User: The target is cell division protein ZapA from a Clostridiales bacterium: MEKQKITVTVAGKSYTLVSSDPPAYVKRVATFVDRKLSETAAVTNLPSGQAAVLTCFHLAEELLKAQDENTMLRRQNEQLARYNAQTAQMNNEQ

The starting antibody Fv, with each chain numbered sequentially, is: VH: DVQLQESGPSLVKPSQTLSLTCSVTGDSFIFSFWSWIRKFPGNRLEYMGYVDNEGNTYYNPSLKSRISITRDTSKNQYYLDLNSVTTEDTATYYCANVFLTYWGQGTLVTVSA VL: DIVLTQSPATLSVTPGNSVSLSCRASQSVRYLLHWYQQKSHESPRLLIKYADTLESGIPSRFRGRGRGTRFRLSINSVETEDFGMYFCQQTSNGQQTFGGGTKLEIK

Structure prediction before any mutation:
């Protein structure tokens, strides 16, 4: 468990994070957050605090939609697996 | 799911105030700011403005002296008032979230004497 | 103000063929350009956000590309449900403006 200080820039401000994750991953997360904050700020003329809250809710919605889609795809894969097993069984019985 | 529905009169006389309601329903909770957009005959779209969760507003400068967007959080309803309308305000009016990912079905408002 | 110019105004295509629609901005909007579809008697539907990101639930035959002032929406193997209006929209600098639209119609 080796923790490092990793400096990132989000919304034009520097933050020092302490993490055992790889620095490249931490910077990737910070870049993603910075992009989302910038995209929200561009769409609205709000103080940065309100833009951050709006961004958090927007990201949560996108995450929940992605999780729902993953569940749907998992169910479709299970249905295809059953269909393929049934088709293989029918061929063997011939 | 989030559903938006515009309601209000389909005919308004010149010089009167155009007043519309947006009702937001569904089983999804969404923290958002709510926008009005209109589509003119000839397919031109115009962003009109939004209201945030504290009642602060942004208005398109071309409408600033005539437009008011308000809300009633207890009813989950959002309102558009456009004062002193002319026939050039004839359009289909939509409400949407500020990211324009959820849209109402639209309501045609004709301004005619 | 940022003006978005879409071309062509009308594009006729036989289903199964591929098309590309253009949107040009009067100044750089970076990647803050979005594409919407509107079919007859329907509300606009977001297709592509931030130049090239497909919205959830949109078929993969739609593709966006571009940066700065020149953007394109491609539709591979057009299907009959794809006919309608297509609009670009930008969100740069707190402004929200739309292009004049391209009508995609059956040839």
């Amino acid at each position: 468990m080796e923790k490092q200080k990793i400096t990132v820039t989000v919304a034009g401000k520097s933050y020092t994070l302490v993490s055992s994750d790889p620095p490249a991953y931490v910077k990737r997360v910070a870049t993603f957050v910075d992009r989302k904050l910038s995209e929200t700020a561009a769409v609205t003329n709000l103080p940065s605090g309100q833009a951050a809250v709006l961004t958090c809710f927007h990201l949560a919605e996108e995450l929940l939609k992605a999780q729902d889609e993953n569940t749907m795809l998992r169910r479709q894969n299970e249905q295809l697996a059953r269909y393929n097993a049934q088709t293989a069984q029918m061929n063997n019985e011939q | 799911d989030v559903q938006l529905q515009e309601s209000g009169p389909s005919l308004v006389k010149p010089s009167q105030t155009l007043s519309l309601t947006c009702s937001v329903t569904g089983d999804s909770f969404i923290f958002s700011f709510w926008s009005w957009i209109r589509k003119f005959p000839g397919n031109r779209l115009e962003y009109m403005g939004y209201v945030d969760n504290e009642g602060n507003t942004y208005y398109n400068p071309s409408l600033k002296s005539r437009i008011s967007i308000t809300r009633d959080t207890s009813k989950n309803q959002y309102y558009l008032d456009l004062n002193s309308v002319t026939t050039e305000d004839t359009a289909t009016y939509y409400c949407a979230n500020v990211f324009l990912t959820y849209w109402g079905q639209g309501t045609l408002v004709t301004v005619s004497a | 103000d940022i003006v978005l110019t879409q071309s062509p105004a009308t594009l006729s295509v036989t289903p199964g063929n591929s098309v590309s629609l253009s949107c040009r901005a009067s100044q750089s909007v970076r990647y803050l350009l979005h594409w919407y579809q509107q079919k007859s008697h329907e509300s606009p539907r977001l297709l592509i956000k931030y130049a090239d990101t497909l919205e959830s639930g949109i078929p993969s035959r739609f593709r966006g590309r571009g940066r700065g002032t020149r953007f394109r929406l491609s539709i591979n193997s057009v299907e009959t449900e794809d006919f309608g209006m297509y609009f670009c929209q930008q969100t740069s600098n707190g402004q929200q403006t739309f292009g004049g639209g391209t009508k995609l119609e059956i040839k």

Advisor: Every structure and effect on binding here is computed, not measured.

User: The first mutant is heavy V98I + heavy F99R + light L32Y + light Y50F. On the target, heavy V98 contacts T44, heavy F99 meets T40, L54 and H58, light L32 grazes E39 and A42, and light Y50 rests on E39. Are these changes likely to reinforce the interaction?

Advisor: No, it is predicted to be severely undermined, with no reliable pose. Arginine's charge may suit the partly nonpolar site poorly, but no change is isolated.

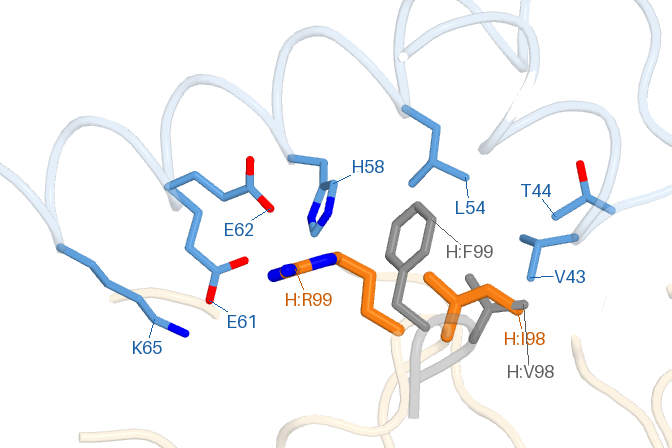
Heavy F99R + heavy V98I overlaid on the earlier pose near target T44, L54 and H58, with old side chains gray, new ones orange and target residues blue. These views use one predicted model apiece and draw its polar contacts as dashes; some don't hold up in repeat predictions, and the text doesn't count them.

User: Next is heavy F31L + heavy F33L + heavy D52I + heavy Y58G. Heavy F31 covers target V53, L54 and F57, and heavy F33 covers T44, L46 and L54. Heavy D52 skims target L46 and Q50, and heavy Y58 skims N45. Keep or toss, binding-wise?

Advisor: Toss; predicted binding worsens. The new contacts are uncertain, though two leucines may cover this hydrophobic patch less fully than two rings.

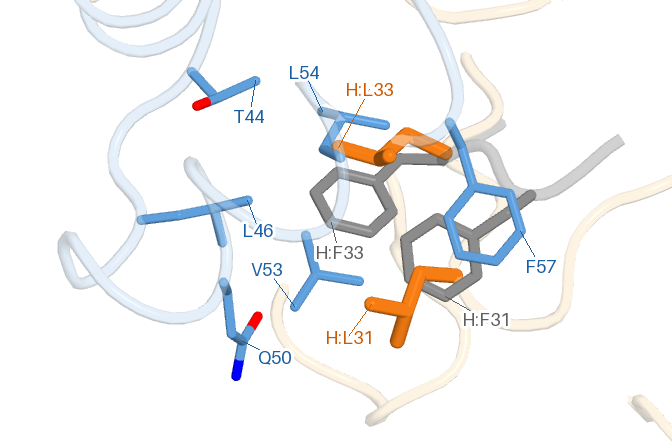
Heavy F33L + heavy F31L overlaid on the earlier pose near target L46, L54 and F57.

User: Light E55 just reaches target K65. Is it true that light E55D would leave binding unaffected?

Advisor: Yes, essentially unaffected in the prediction. Aspartate keeps the charge but makes no lasting target contact, suggesting that the touch matters little. The starting sequence remains the working design.

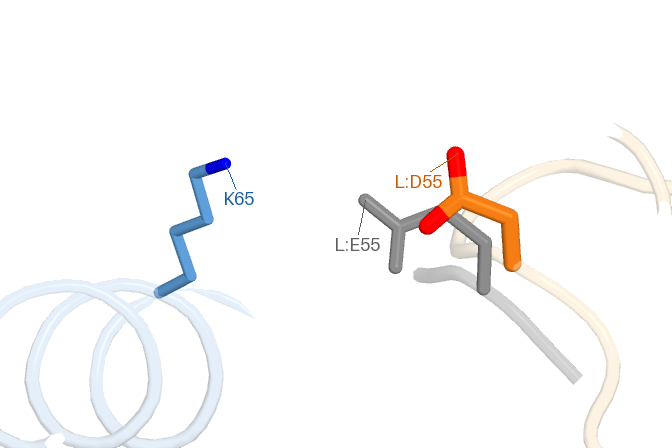
Light E55D with target K65.

User: Heavy S32 grazes target L54, light T91 rests on V43, and heavy F33 and F99 share L54. What is your best estimate of whether heavy S32D + heavy F33I + heavy F99Y + light T91Q strengthens, weakens or preserves binding?

Advisor: Weakens it greatly, by this estimate. No dependable pose emerges. Losing a ring while adding polar groups may spoil the nonpolar packing.

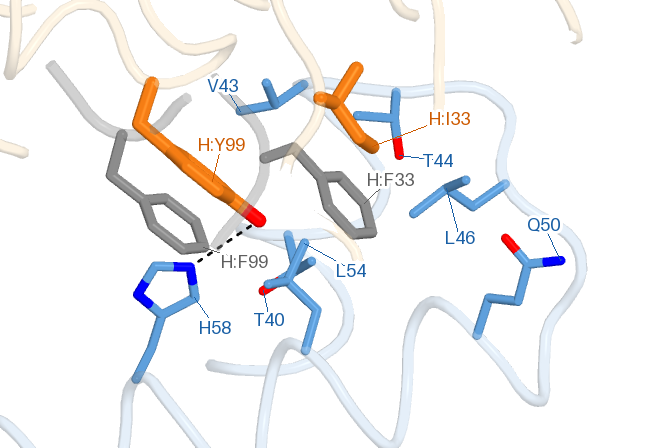
Heavy F99Y + heavy F33I with target T40, L46, L54 and H58.

User: Heavy F33T + heavy F99Y + light R30Q + light L32Y replaces those same rings, plus light R30, which brushes target S38, and light L32, which brushes E39 and A42. Is the interaction likely to be reinforced?

Advisor: No, the prediction has it badly undermined, and the binder's placement is unclear. Threonine may be too small to replace heavy F33, although the other changes could contribute.

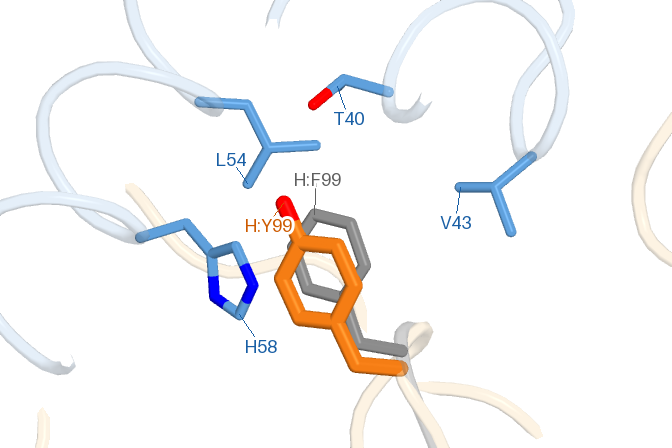
Heavy F99Y overlaid on the earlier pose near target T40, V43, L54 and H58.

User: Heavy Y50 and V98 both lean on target T44, while heavy F31 and F99 flank target L54. Heavy F31L + heavy Y50M + heavy V98P + heavy F99E: keep or toss?

Advisor: Toss; computed binding worsens sharply, leaving no trustworthy contacts. Three aromatic rings disappear together, and proline may also distort the heavy CDR3 loop.

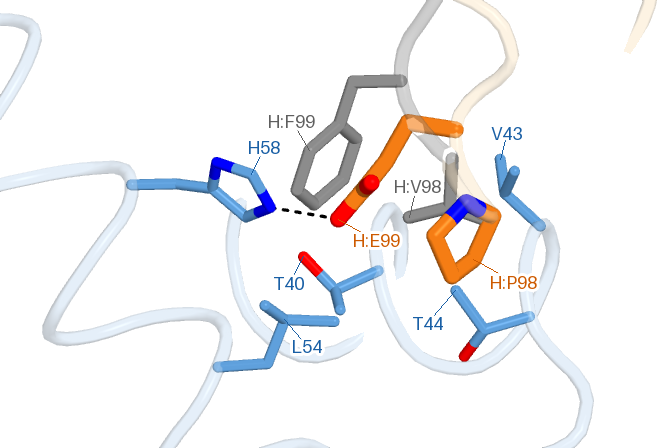
Heavy F99E + heavy V98P with target T40, T44, L54 and H58.

User: Heavy F33, in CDR1, sits against target T44, L46 and L54. Is it true that heavy F33S alone would leave binding unaffected?

Advisor: No, predicted binding would drop steeply. The pose becomes uncertain, plausibly because a small polar serine leaves the two target leucines uncovered.

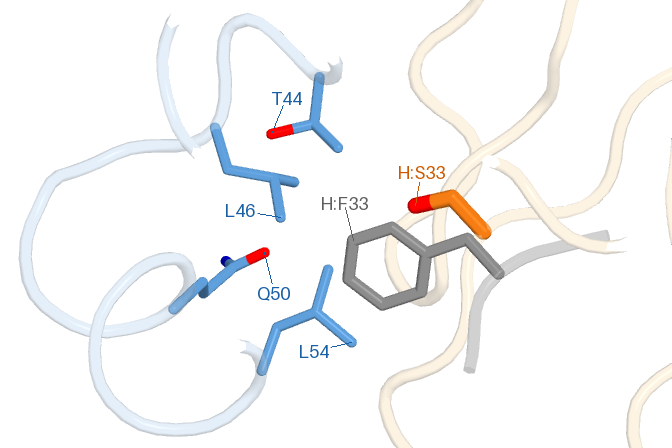
Heavy F33S with target T44, L46, Q50 and L54.

User: Could you estimate whether heavy F33M, replacing that same ring against target T44, L46 and L54, strengthens, weakens or preserves binding?

Advisor: Weakens it greatly, by this estimate, again without a settled pose. Methionine is nonpolar but flexible, so hydrophobicity alone seems insufficient. The site probably favors a broad, rigid ring.

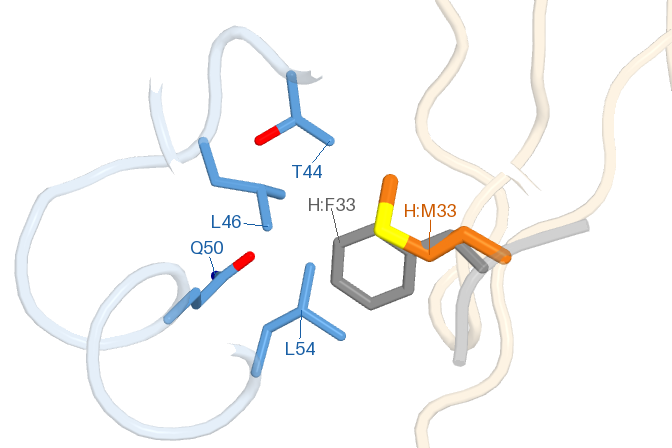
Heavy F33M with target T44, L46, Q50 and L54.

User: Consider heavy F33L + heavy Y58I + heavy V98N + light Y31R. Besides that ring's contacts, heavy Y58 skims target N45, heavy V98 meets T44, and light Y31 lies against E39 and hydrogen-bonds to it. Is reinforcement likely?

Advisor: No, the modelled interaction is strongly undermined, and its geometry is unreliable. Losing heavy F33 could be enough, judging by the single changes, so this says little about the other three.

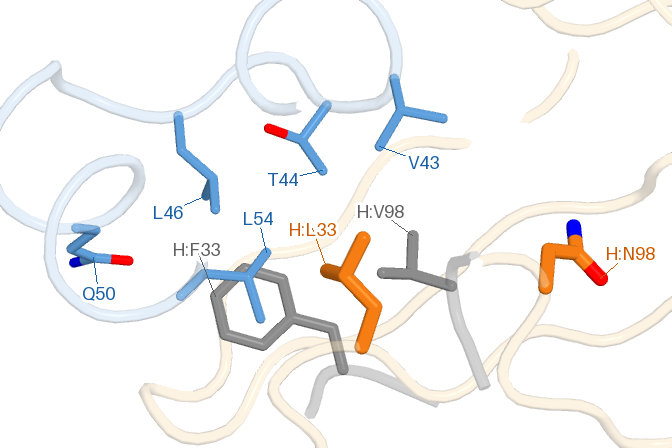
Heavy F33L + heavy V98N overlaid on the earlier pose near target T44, L46 and L54.

User: Heavy Y58, in CDR2, has only that glancing contact with target N45. Heavy Y58L: keep or toss?

Advisor: Keep; predicted binding improves, and this becomes the working design. Leucine brushes target T44 and N45, while light Q96 gains packing against target V43. A smaller side chain may let its neighbors settle closer, though such faint contacts hardly explain the gain. Glycine and isoleucine here appear only alongside heavy F33L, so they offer no clean comparison.

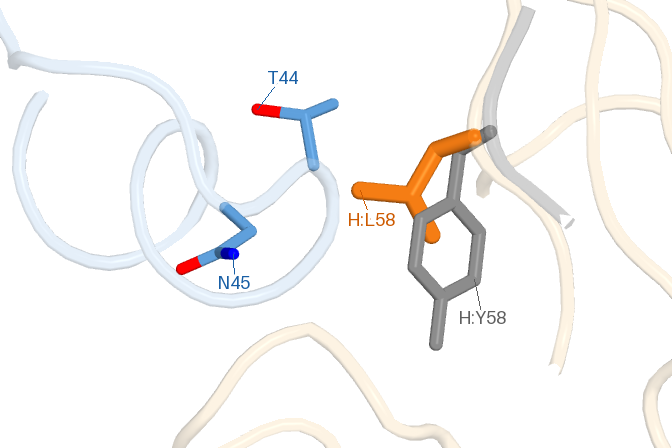
Heavy Y58L with target T44 and N45.

User: Light Q96, in CDR3, now rests on target V43 as well as hydrogen-bonding to its backbone. Would light Q96R leave binding unaffected?

Advisor: No, binding is expected to fall far below that of the working design. No clear pose remains. Arginine can donate hydrogen bonds too, but its length and charge probably fit poorly beside the valine.

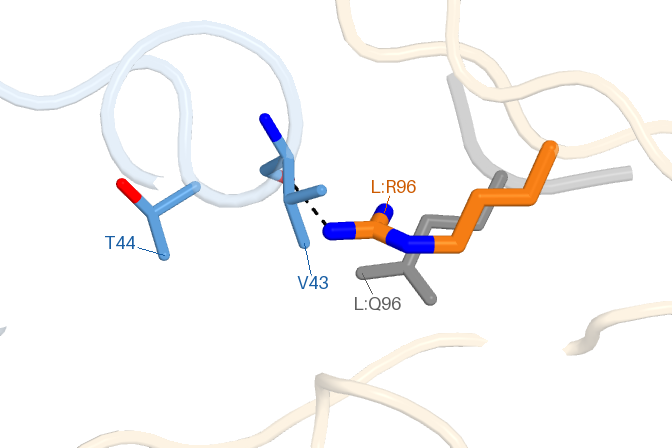
Light Q96R with target V43 and T44.

User: Light Y50, in CDR2, lies against target E39. By your best estimate, does light Y50K strengthen, weaken or preserve binding?

Advisor: Weakens it severely, by this estimate. Lysine near glutamate suggests a salt bridge, but no reliable pose supports one. The tyrosine's flat packing surface may matter more than an opposite charge.

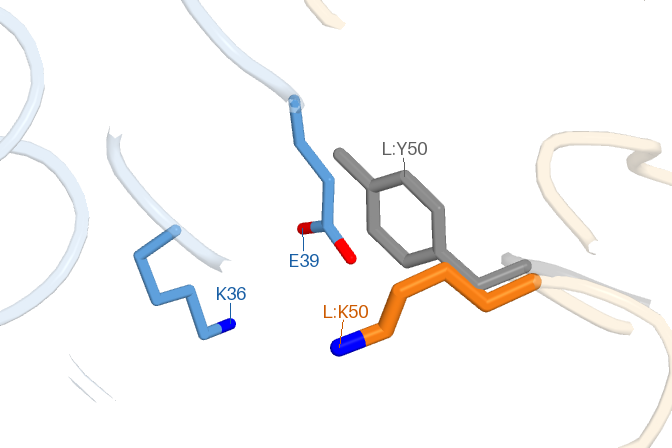
Light Y50K with target K36 and E39.

User: Light E55, also in CDR2, makes marginal contact with target K65. Is light E55L likely to reinforce the interaction?

Advisor: No, it is predicted to be greatly undermined, with the placement in doubt. That slight contact does not explain the loss. Since aspartate is tolerated, negative charge or polarity may matter here, perhaps by supporting the loop.

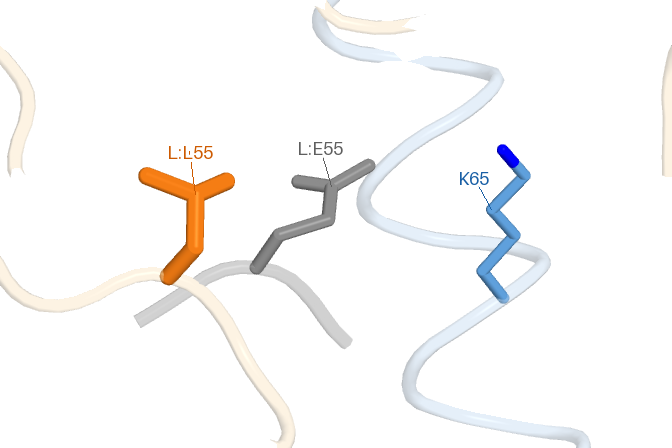
Light E55L with target K65.

User: Heavy Y102 rests on target E61 and hydrogen-bonds to E61 and K65. Heavy F99 now meets target T40, V43, L54 and H58, heavy F31 covers V53, L54 and F57, and light Y50 meets E39. Heavy F31L + heavy F99H + heavy Y102Q + light Y50K: keep or toss?

Advisor: Toss; modelled binding is far worse, and the new contacts cannot be assigned. Light Y50K is damaging alone, so the other changes cannot be judged separately.

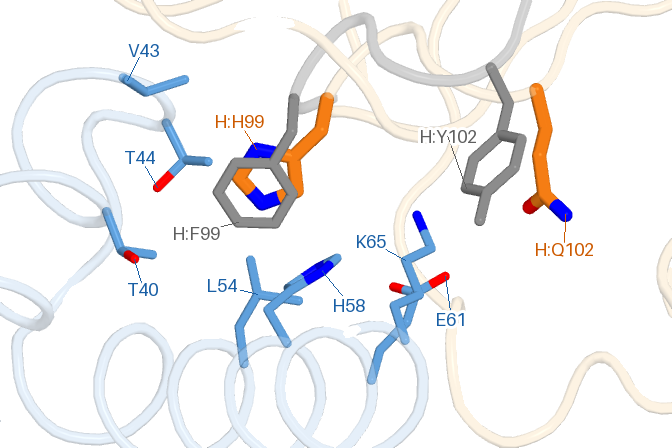
Heavy F99H + heavy Y102Q with target L54, H58, E61 and K65.

User: Heavy F29 leans on target F57, heavy S32 grazes L54, heavy D52 now has no stable contact, and heavy F99 still meets target T40, V43, L54 and H58. Is it true that heavy F29I + heavy S32D + heavy D52G + heavy F99W would leave binding unaffected?

Advisor: No, predicted binding would rise, and all four changes enter the working design. Heavy W99 keeps the same packing partners and adds a hydrogen bond to target H58. Heavy I29 and G52 make no consistent target contact, heavy D32 sits near the like-charged target E61, and light Q96 loses its bond to the target backbone. Tryptophan's larger ring system and NH donor may outweigh the apparent costs, but no mutant isolates it.

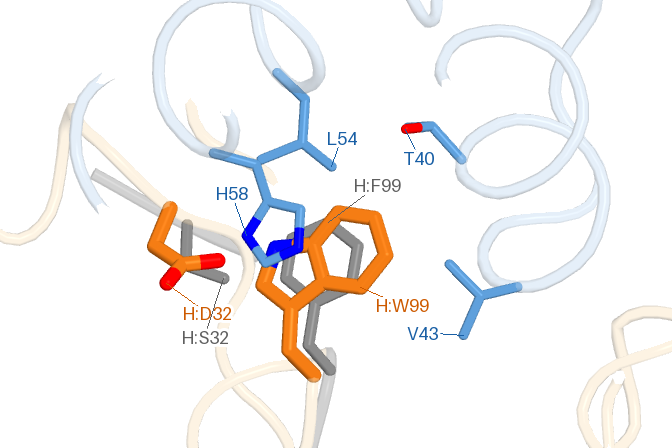
Heavy F99W + heavy S32D with target T40, V43, L54 and H58.

User: Which design is best overall, and what does this target want?

Advisor: The best carries heavy F29I + heavy S32D + heavy D52G + heavy Y58L + heavy F99W: VH: DVQLQESGPSLVKPSQTLSLTCSVTGDSIIFDFWSWIRKFPGNRLEYMGYVGNEGNTLYNPSLKSRISITRDTSKNQYYLDLNSVTTEDTATYYCANVWLTYWGQGTLVTVSA VL: DIVLTQSPATLSVTPGNSVSLSCRASQSVRYLLHWYQQKSHESPRLLIKYADTLESGIPSRFRGRGRGTRFRLSINSVETEDFGMYFCQQTSNGQQTFGGGTKLEIK

Its predicted binding is far better than at the start, with moderate confidence in the interface.

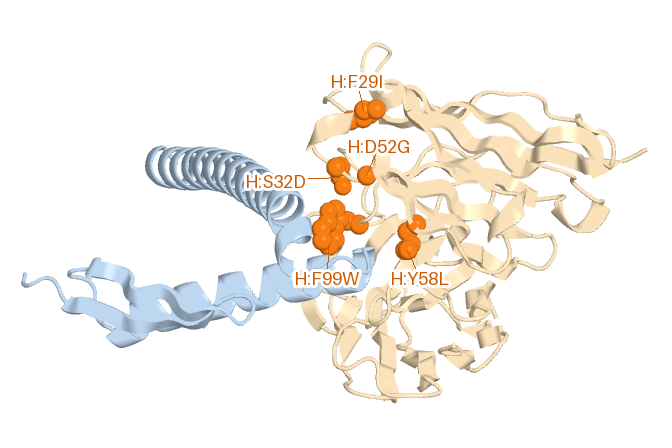
The final complex, with the target pale blue, the binder pale orange and changed side chains as orange spheres.

The predictions favor aromatic coverage of the helical surface around target L54. That means phenylalanine at heavy 33 against target T44, L46 and L54 and, less certainly, tryptophan at heavy 99 by target H58 and phenylalanine at heavy 31 on target F57. At the edge, they prefer leucine to tyrosine at heavy 58.

Around this core, the best model pairs target E39 with light Y31 and Y50, target E61 with heavy Y102, and target E62 with light K49 in a salt bridge. Heavy Y50 and light G94 hydrogen-bond to the target backbone at T44 and A42, respectively.

The predictions also favor keeping an acidic residue at light 55 and glutamine at light 96. They argue against serine or methionine at heavy 33, lysine at light 50, leucine at light 55 and arginine at light 96.